# Designing a helical minibinder for a DUF4241 protein

How do you get rigid helices to grip a site that mixes aromatic rings, exposed backbone and acidic loops? The rings offer nonpolar surface to cover, but any polar group buried along the way needs a partner to replace the water it loses.

The target here is a DUF4241 domain-containing protein from Massilimicrobiota, possibly just one domain of it, and the binder is an 85-residue minibinder. Nothing below is measured: all structures and binding effects are predictions.

Target sequence: MNNIEKITKRDNVEYIGDIELDKECTVSDPCYNMETWCMCKLKDMLPGNYHCFIKKNNDGLVSTLYIYHEKYIREPKTMIDFVSVDSGQAGFYDSDYFIKTRGKDDEEWKWYKEICSLTYHSDSSELTGGTKDKKCCVSSSGDGDGSYPLFIHKNTKGQIVSACIQYL

Starting binder: MNYNFEELLAIANFFIRIAAREIERVSERAGIERLRRSVRYFSRQFDRQVHRLLSEGLTDAERDRLIDAKVKLIMLKLELKRMLQ

Structure prediction before any mutation:
């Protein structure tokens, strides 16, 4: 049984895609840019492919957004920061990707509006999260705007191999 | 109260206009904090209405216009956040 299958056996956990990360991952509401002082950065990522998941509560709201390096299944339990949310969304991004998309080059909020297509779904078959360009994953943030804890797990070499944002 | 597309867009555009004007007038921290809470509350209700309308069926054009209004609400929230820094 592969690691995606192992993780989706957990209660109410859904796979939403993969992203490729280098050593630095930005954790942020997609509406923030480089001039906004409310983005988190994870600087010691194990580079590679990450499986991305959402967990929903009994009301169908996203309670958690997770990423796991493809070789790891350990739940992230060490709280290191809080993620601010002002557009009812948050995500994990390769940092170079985020600079190029949301930074100074997001003319007319084009990239941001594409992110909204991942989190604004019809409710009858809802995935309220997704991945884009294999470099970002995003989800709705539970009840919406707020400040939510960010958890990580490090391998024995001190590299981050999993992370989550806990909304509910 | 459930709004249709035209009603929601009109209410959002009106709120954005009023909130933008109030941002230019407000100077005291307590006033800025109250305005931020008001914009965040409206934004949350707006998002709930958009999700409901999406589930009932919106054209791509209607969805895009509501997302444009969402961006304007976000810009107000970010300006208020900056003012409280």
């Amino acid at each position: 049984m592969n690691n995606i299958e192992k993780i989706t056996k957990r209660d109410n956990v859904e796979y939403i895609g993969d992203i490729e990360l280098d050593k630095e991952c930005t954790v942020s509401d997609p509406c923030y840019n480089m001039e906004t002082w409310c983005m988190c950065k994870l600087k010691d990522m194990l580079p590679g492919n990450y499986h991305c998941f959402i967990k929903k509560n009994n009301d169908g709201l996203v309670s958690t957004l997770y990423i796991y390096h493809e070789k790891y299944i350990r739940e992230p339990k060490t709280m290191i920061d809080f993620v601010s949310v002002d557009s009812g969304q948050a995500g994990f991004y390769d940092s170079d990707y985020f600079i190029k998309t949301r930074g100074k080059d997001d003319e007319e909020w084009k990239w941001y509006k594409e992110i909204c297509s991942l989190t604004y779904h019809s409710d009858s078959s809802e995935l309220t999260g997704g991945t884009k360009d294999k470099k970002c994953c995003v989800s709705s943030s539970g009840d919406g705007d707020g400040s939510y804890p960010l958890f990580i797990h490090k391998n024995t070499k001190g590299q981050i191999v999993s992370a989550c944002i806990q909304y509910l | 109260m459930n709004y249709n597309f035209e009603e929601l867009l009109a209410i959002a555009n009106f709120f954005i206009r009023i909130a933008a004007r109030e941002i230019e007038r407000v100077s005291e921290r307590a006033g800025i904090e109250r305005l931020r809470r008001s914009v965040r509350y409206f934004s949350r209700q707006f998002d709930r209405q958009v999700h409901r309308l999406l589930s009932e069926g919106l054209t791509d054009a209607e969805r895009d216009r509501l997302i444009d209004a969402k961006v304007k609400l976000i810009m107000l929230k970010l300006e208020l956040k900056r003012m409280l820094q």

The binder initially docks through helices 2 and 3. Its Ile67, Val71, Ile74 and Met75 cover a patch that includes the target's Trp109, Tyr112 and Cys116. Binder Asp47, Val50, His51, Leu54 and Lys70 surround target Tyr120, while binder Arg36, Arg40, Lys77 and Lys81 engage target Asp86 and Asp145. Each design below changes the binder, starting from the best design so far.

## D68E/K81W

Compared with the starting design, D68E/K81W is predicted to bind worse. Binder Glu68 keeps the salt bridge to target Lys113. Binder Trp81 lies against target Trp37, giving up the lysine's contact with Cys38 and its salt bridge to Asp86. That lost charge pair is the likelier cost, though neither change is tested alone.

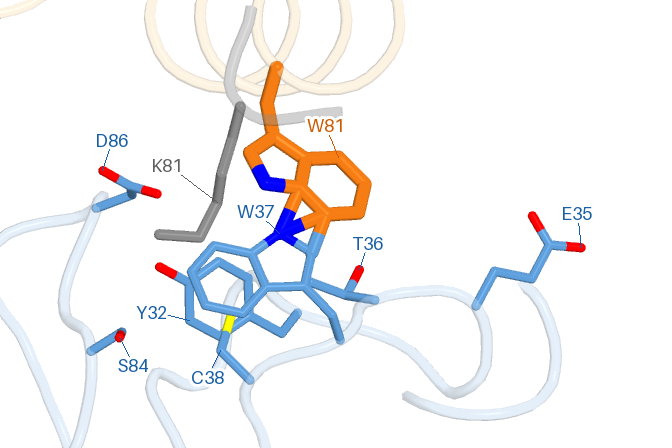
K81W near target Trp37, Cys38 and Asp86, with the old side chain in gray, the new one in orange and target residues in blue. Only one of the repeated predictions is pictured each time, with dashes for its possible hydrogen bonds; a bond that most other predictions lack is treated as absent in the text.

## D47N/H51R/K81R

Introducing D47N/H51R/K81R produces a predicted loss in binding. Binder Asn47 still hydrogen-bonds to target Tyr120, but Arg51 leaves that ring for target Leu127. Binder Arg81 retains the lysine's contacts and adds a hydrogen bond to target Tyr32. With so much preserved, the contacts offer no clear culprit.

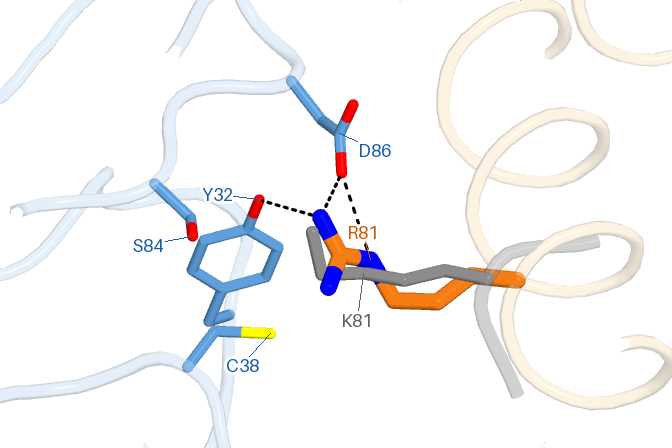
K81R beside target Tyr32, Cys38 and Asp86.

## R44K/R63E/K70N

R44K/R63E/K70N seems to hurt modelled binding badly. Binder position 44 stays peripheral, and Glu63 settles against target His121. Binder Asn70 keeps a hydrogen bond to target Tyr120 but loses the lysine's packing on that ring and its hold on Ser87. Binder Val50 also leaves the ring, so thinner coverage of it may contribute.

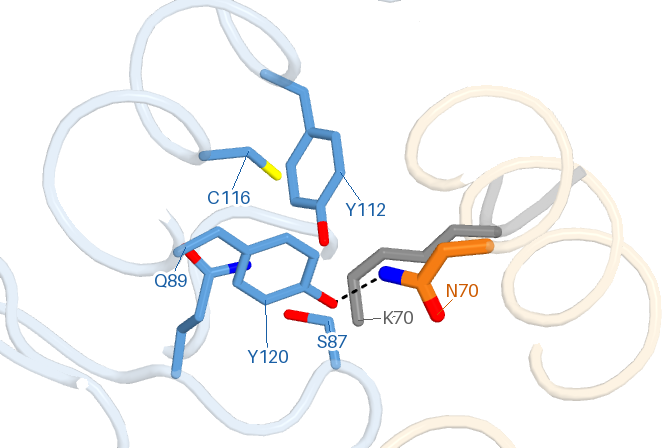
K70N with target Ser87, Tyr112 and Tyr120.

## K70R

With K70R alone, predicted affinity falls. Binder Arg70 keeps the hydrogen bonds to target Tyr120 and the Ser87 backbone, and adds one to Thr119. However, binder His51 loses target Tyr120, and binder Lys81 loses target Cys38. The bulkier guanidinium group may be unsettling the wider fit, despite carrying the same charge.

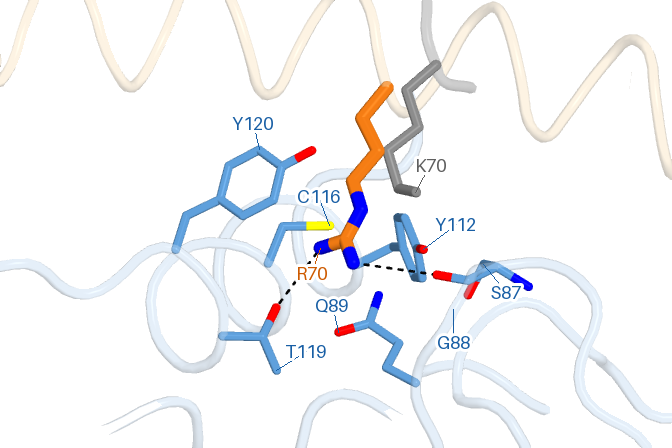
K70R among target Ser87, Cys116, Thr119 and Tyr120.

## D47E/R63E/K77H

For D47E/R63E/K77H, the computed effect on binding is negative. Binder Glu47 keeps the hydrogen bond to target Tyr120, and Glu63 forms new ones to target Ser117 and His121. Binder His77, shorter than lysine and mostly neutral, still meets target Asp86 but drops the Asp145 salt bridge. Binder Lys70 also loses target Tyr120. These losses may outweigh the additions.

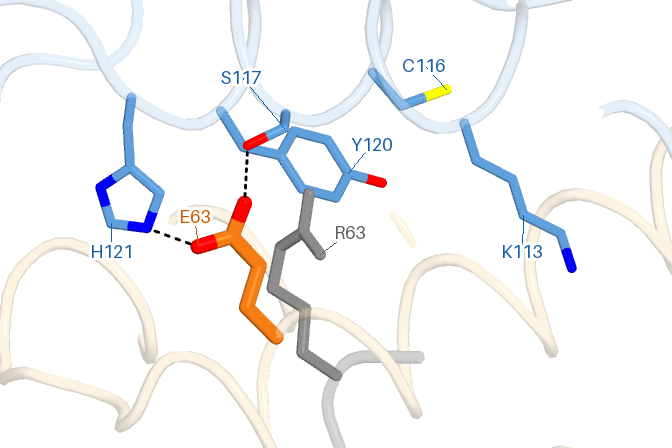
R63E near target Ser117, Tyr120 and His121.

## K70Q

Against the best design so far, K70Q is predicted to bind about equally well. Binder Gln70 gives up the lysine's packing and its bond to the target's Ser87 backbone, and instead hydrogen-bonds to both Tyr112 and Tyr120. Apparently neither the charge nor that backbone bond is indispensable when a flexible polar side chain finds other partners. Lys70 stays in the binder.

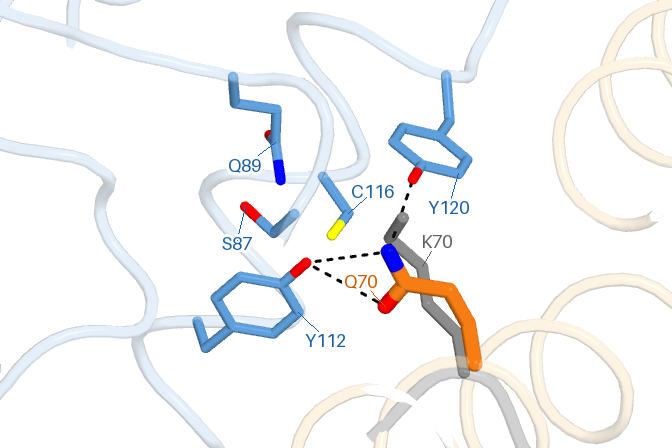
K70Q with target Ser87, Tyr112 and Tyr120.

## R36Q/H51V/K70W

R36Q/H51V/K70W brings a large loss in predicted binding. Binder Gln36 cannot replace the arginine's salt bridge to target Asp86, and Val51 moves from target Tyr120 to Leu127. Binder Trp70 presses against target Ser87, Tyr112, Cys116 and Tyr120 without hydrogen-bonding to them. Nonpolar bulk seems a poor exchange for the polar interactions this combination removes.

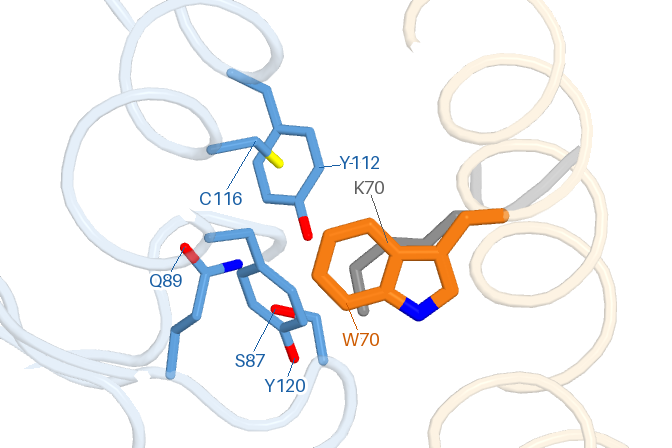
K70W amid target Ser87, Tyr112, Cys116 and Tyr120.

## R44K/H51R

R44K/H51R appears to help binding in the model. Binder Lys44 rests against target Asp143, which the arginine only grazed. Binder Arg51 keeps the packing on target Tyr120 and uses its longer reach to hydrogen-bond to the Thr119 backbone, while binder Leu54 picks up target Ser122.

Both changes appeared earlier in losing combinations, so a group's result need not apply to each member. Neither can take sole credit here, and both are carried forward.

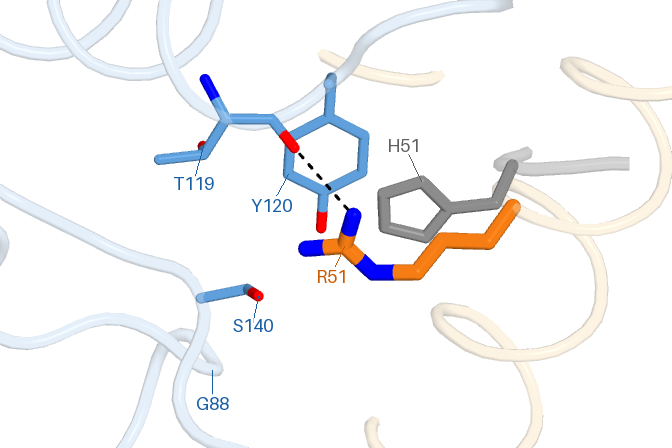
H51R beside target Thr119 and Tyr120.

## R51Q/R63K/K70P

After R51Q/R63K/K70P, expected affinity drops sharply. The complex cannot be modelled reliably, so there are no new contacts to interpret. Proline lacks the backbone NH a helix needs and may disrupt binder helix 3 where Lys70 met target Ser87 and Tyr120, although the other changes could contribute.

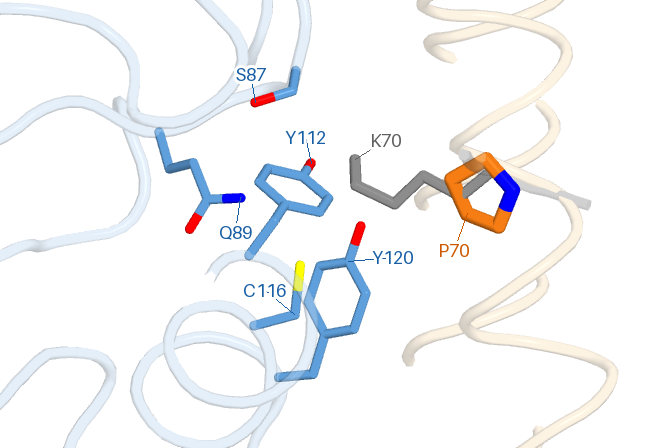
K70P with target Ser87, Tyr112 and Tyr120.

## R40H/K81N/Q85I

The calculation for R40H/K81N/Q85I comes out unfavorable for binding. Binder Arg40 and Lys81 both formed salt bridges to target Asp86, which the shorter His40 and Asn81 hardly reach. The lysine's hydrogen bond to target Tyr32 goes too, and binder Ile85 finds no lasting partner. Removing positive charge around the aspartate is a plausible cause.

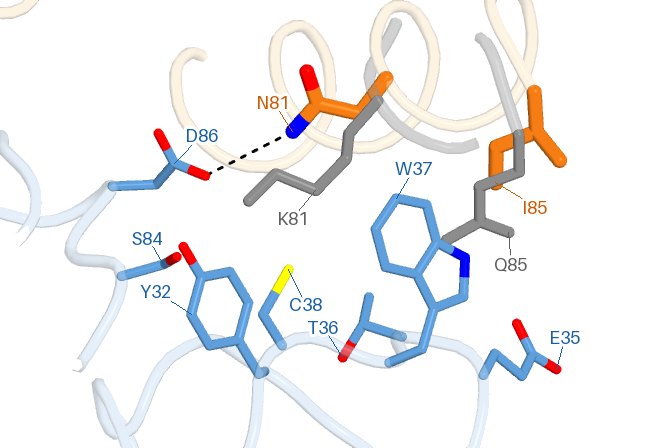
K81N/Q85I near target Tyr32, Thr36, Trp37 and Asp86.

## L54R/K77R

L54R/K77R is predicted to bind far worse than the best design so far. Binder Arg54 keeps the leucine's packing on target Tyr120 and His121 and adds backbone hydrogen bonds to Thr119 and His121. Binder Arg77 adds a salt bridge to target Asp86, while binder Ile74 loses target Tyr112. The contacts don't explain so large a drop, though partly burying a charge in place of leucine could be costly.

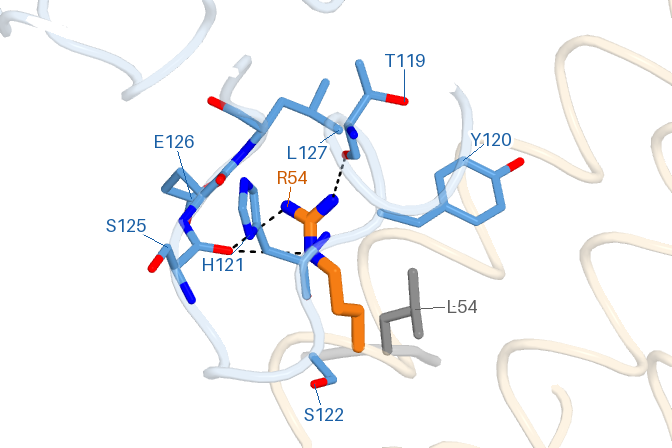
L54R alongside target Thr119, Tyr120, His121 and Ser122.

## K70T/L78M/K81G

Putting in K70T/L78M/K81G causes a steep loss in computed binding. Binder Met78 sits on target Tyr32 as the leucine did. Binder Thr70, however, only brushes target Tyr112, abandoning Ser87 and Tyr120, and Gly81 has no side chain to reach target Tyr32 or Asp86. The two lysine replacements are the natural suspects, and glycine may also loosen the helix.

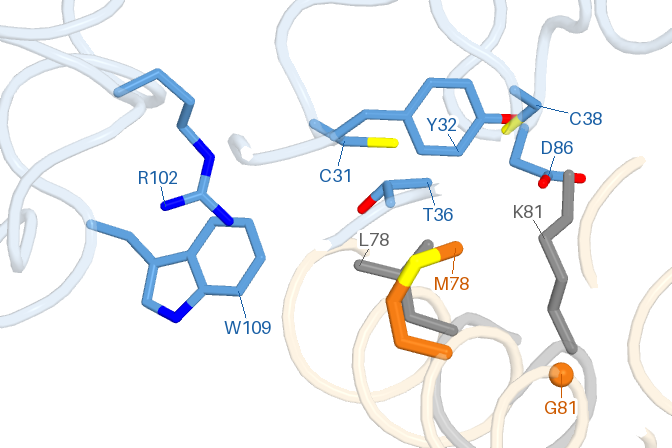
L78M/K81G near target Cys31, Tyr32 and Asp86.

## R51Q/K70E

R51Q/K70E looks harmful to predicted binding. Binder Gln51 turns from target Thr119 and Tyr120 toward Ser125 and Leu127. Binder Glu70 hydrogen-bonds to target Tyr112, leaving Ser87 and Tyr120. Binder Asp47 and Val50 lose that same Tyr120, so much of its enclosure opens up. Shifting toward negative charge may also suit this acidic site poorly.

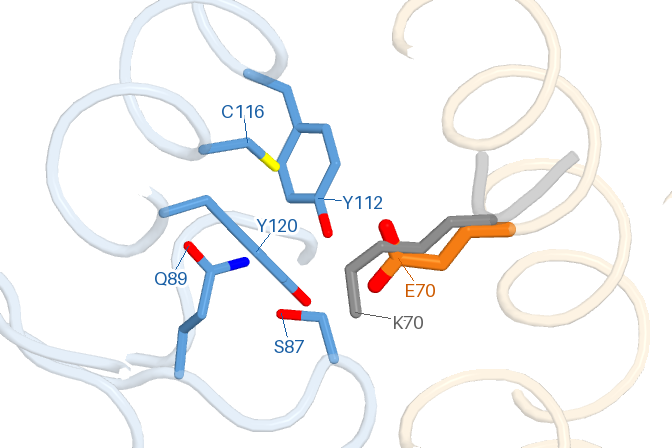
K70E with target Ser87, Tyr112 and Tyr120.

## I74V

As a result of I74V, predicted affinity rises. Binder Val74, one carbon smaller than isoleucine, keeps target Cys31, Ser87 and Trp109 but no longer touches Tyr112. Binder Arg40 gains a salt bridge to target Asp145, and binder Lys70 trades its hydrogen bond to target Tyr120 for packing on Cys116.

The smaller side chain may let the helices seat more comfortably. Since it is the only change, valine earns the credit and is carried forward.

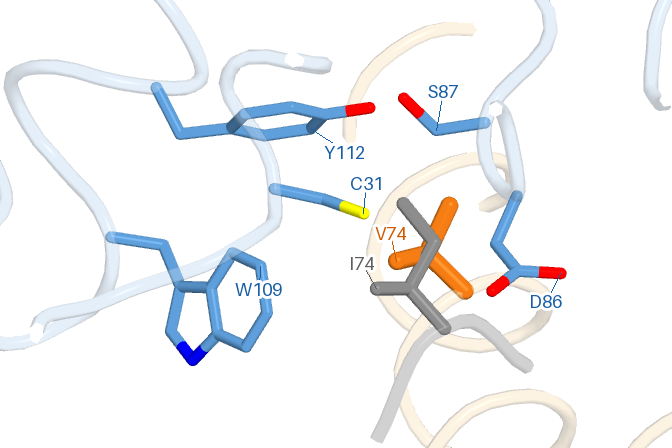
I74V among target Cys31, Ser87, Trp109 and Tyr112.

## K70V/K81T

Modelling K70V/K81T gives a strongly negative result for binding. Binder Val70 touches target Tyr120 but loses Ser87 and Cys116, and Thr81 falls short of the salt bridge to target Asp86. Binder Arg40 also loses its bridge to target Asp145. Short, branched side chains seem unable to supply the reach and polar tips of this pair of lysines.

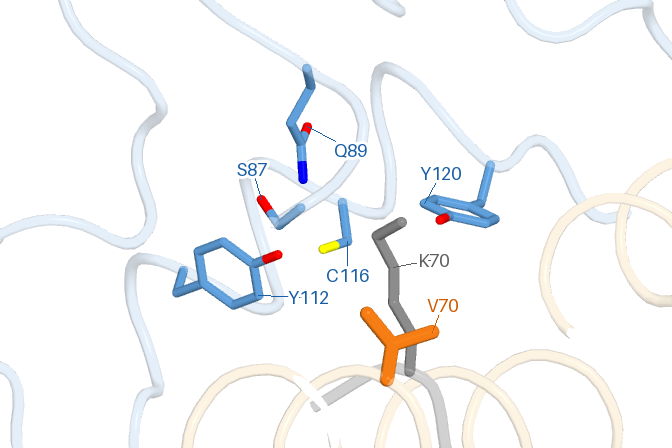
K70V near target Ser87, Cys116 and Tyr120.

## E6D/N13Q/S55R

Set against the best design so far, E6D/N13Q/S55R is predicted to bind better. Binder positions 6 and 13, on helix 1, make no sustained target contact before or after. Binder Arg55 keeps the serine's contact with target Ser125 and adds a salt bridge to Glu126, which binder Arg51 now joins. Binder Arg63 gains a hydrogen bond to the target's Tyr120 backbone.

Pairing with the glutamate is the most direct explanation, but S55R is not tested alone. All three changes are carried forward.

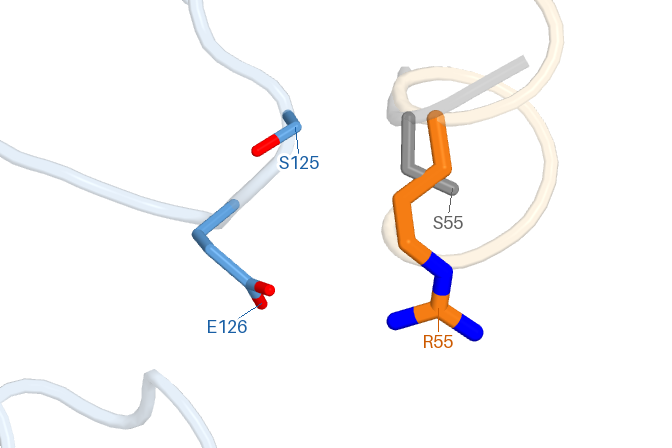
S55R beside target Ser125 and Glu126.

## R40T/L54T

R40T/L54T produces a large predicted loss in binding. Binder Thr40 gives up the arginine's salt bridges to target Asp86 and Asp145, and Thr54 no longer covers target Tyr120. Binder Arg51 and Arg55 both lose their bridges to target Glu126 as well. Helix 2 thus appears weakened at two separate points.

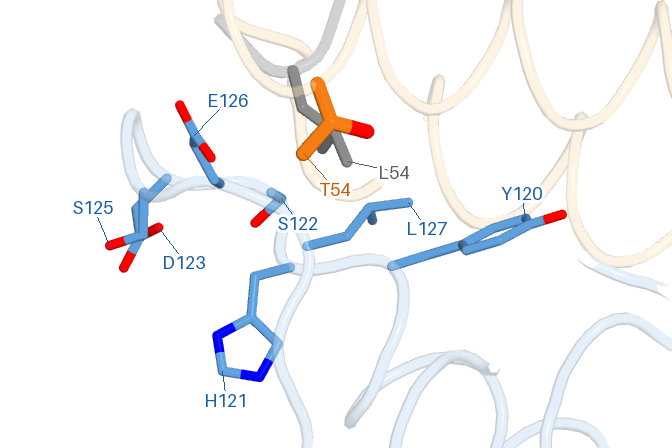
L54T near target Tyr120, His121 and Glu126.

## L54S/K77R

L54S/K77R seems to hurt computed binding. Binder Ser54 touches target Ser122 instead of covering Tyr120. Binder Arg77 again adds a salt bridge to target Asp86, but binder Arg36 and Arg40 lose theirs, so the aspartate may simply be swapping partners. Every replacement of binder Leu54 accompanies a loss, though always alongside another change.

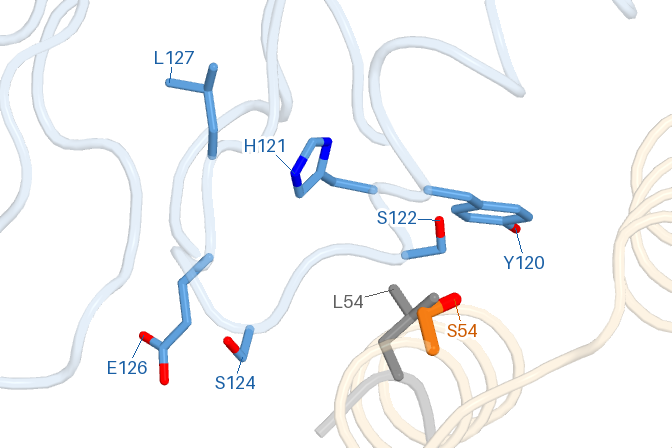
L54S with target Tyr120, Ser122 and Glu126.

## The final design

The best design overall carries E6D/N13Q/R44K/H51R/S55R/I74V. It is predicted to bind far better than the starting design, and its interface is modelled with confidence.

Final binder: MNYNFDELLAIAQFFIRIAAREIERVSERAGIERLRRSVRYFSKQFDRQVRRLLREGLTDAERDRLIDAKVKLVMLKLELKRMLQ

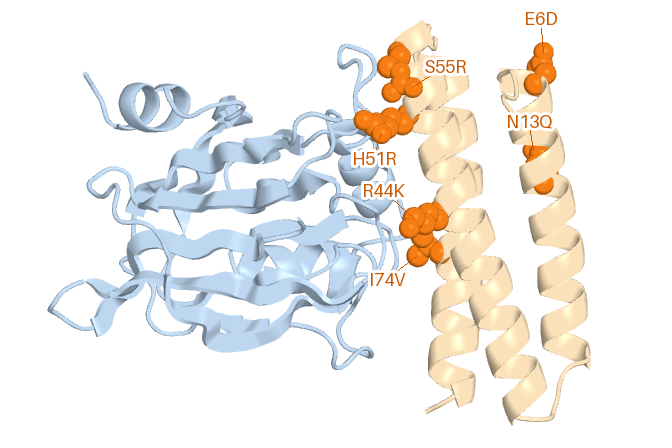
The final complex, with the target in pale blue, the binder in pale orange and side chains that differ from the start as orange spheres.

## What this target wants from a binder

The predictions favor long, positively charged side chains facing the target's acidic loops. Binder Arg36, Arg40, Lys77 and Lys81 serve target Asp86 and Asp145, while binder Arg51 and Arg55 meet target Glu126. Binder Asp68 supplies the opposite charge for target Lys113. Most evidence for these positions comes from combined changes, so the pattern is firmer than any single assignment.

They also favor a snug nonpolar face on helix 3. Binder Ile67, Val71, Val74, Met75 and Leu78 cover the target surface formed by Cys31, Tyr32, Trp109, Tyr112 and Cys116, with valine preferred over isoleucine at 74.

Target Tyr120 appears best kept enclosed, with nonpolar binder Val50 and Leu54 against the ring, a hydrogen bond from Asp47 and support from Arg63. Binder position 70 suits a slender, flexible side chain with a polar tip: lysine and glutamine do about equally well, while arginine does worse.

The predictions argue against combinations that strip positive charge from around target Asp86, replace binder Leu54 with a polar or charged residue, or put a short, bulky, acidic or helix-breaking residue at binder position 70. Added contacts alone are a poor guide, since a new one can come at the expense of the fit elsewhere.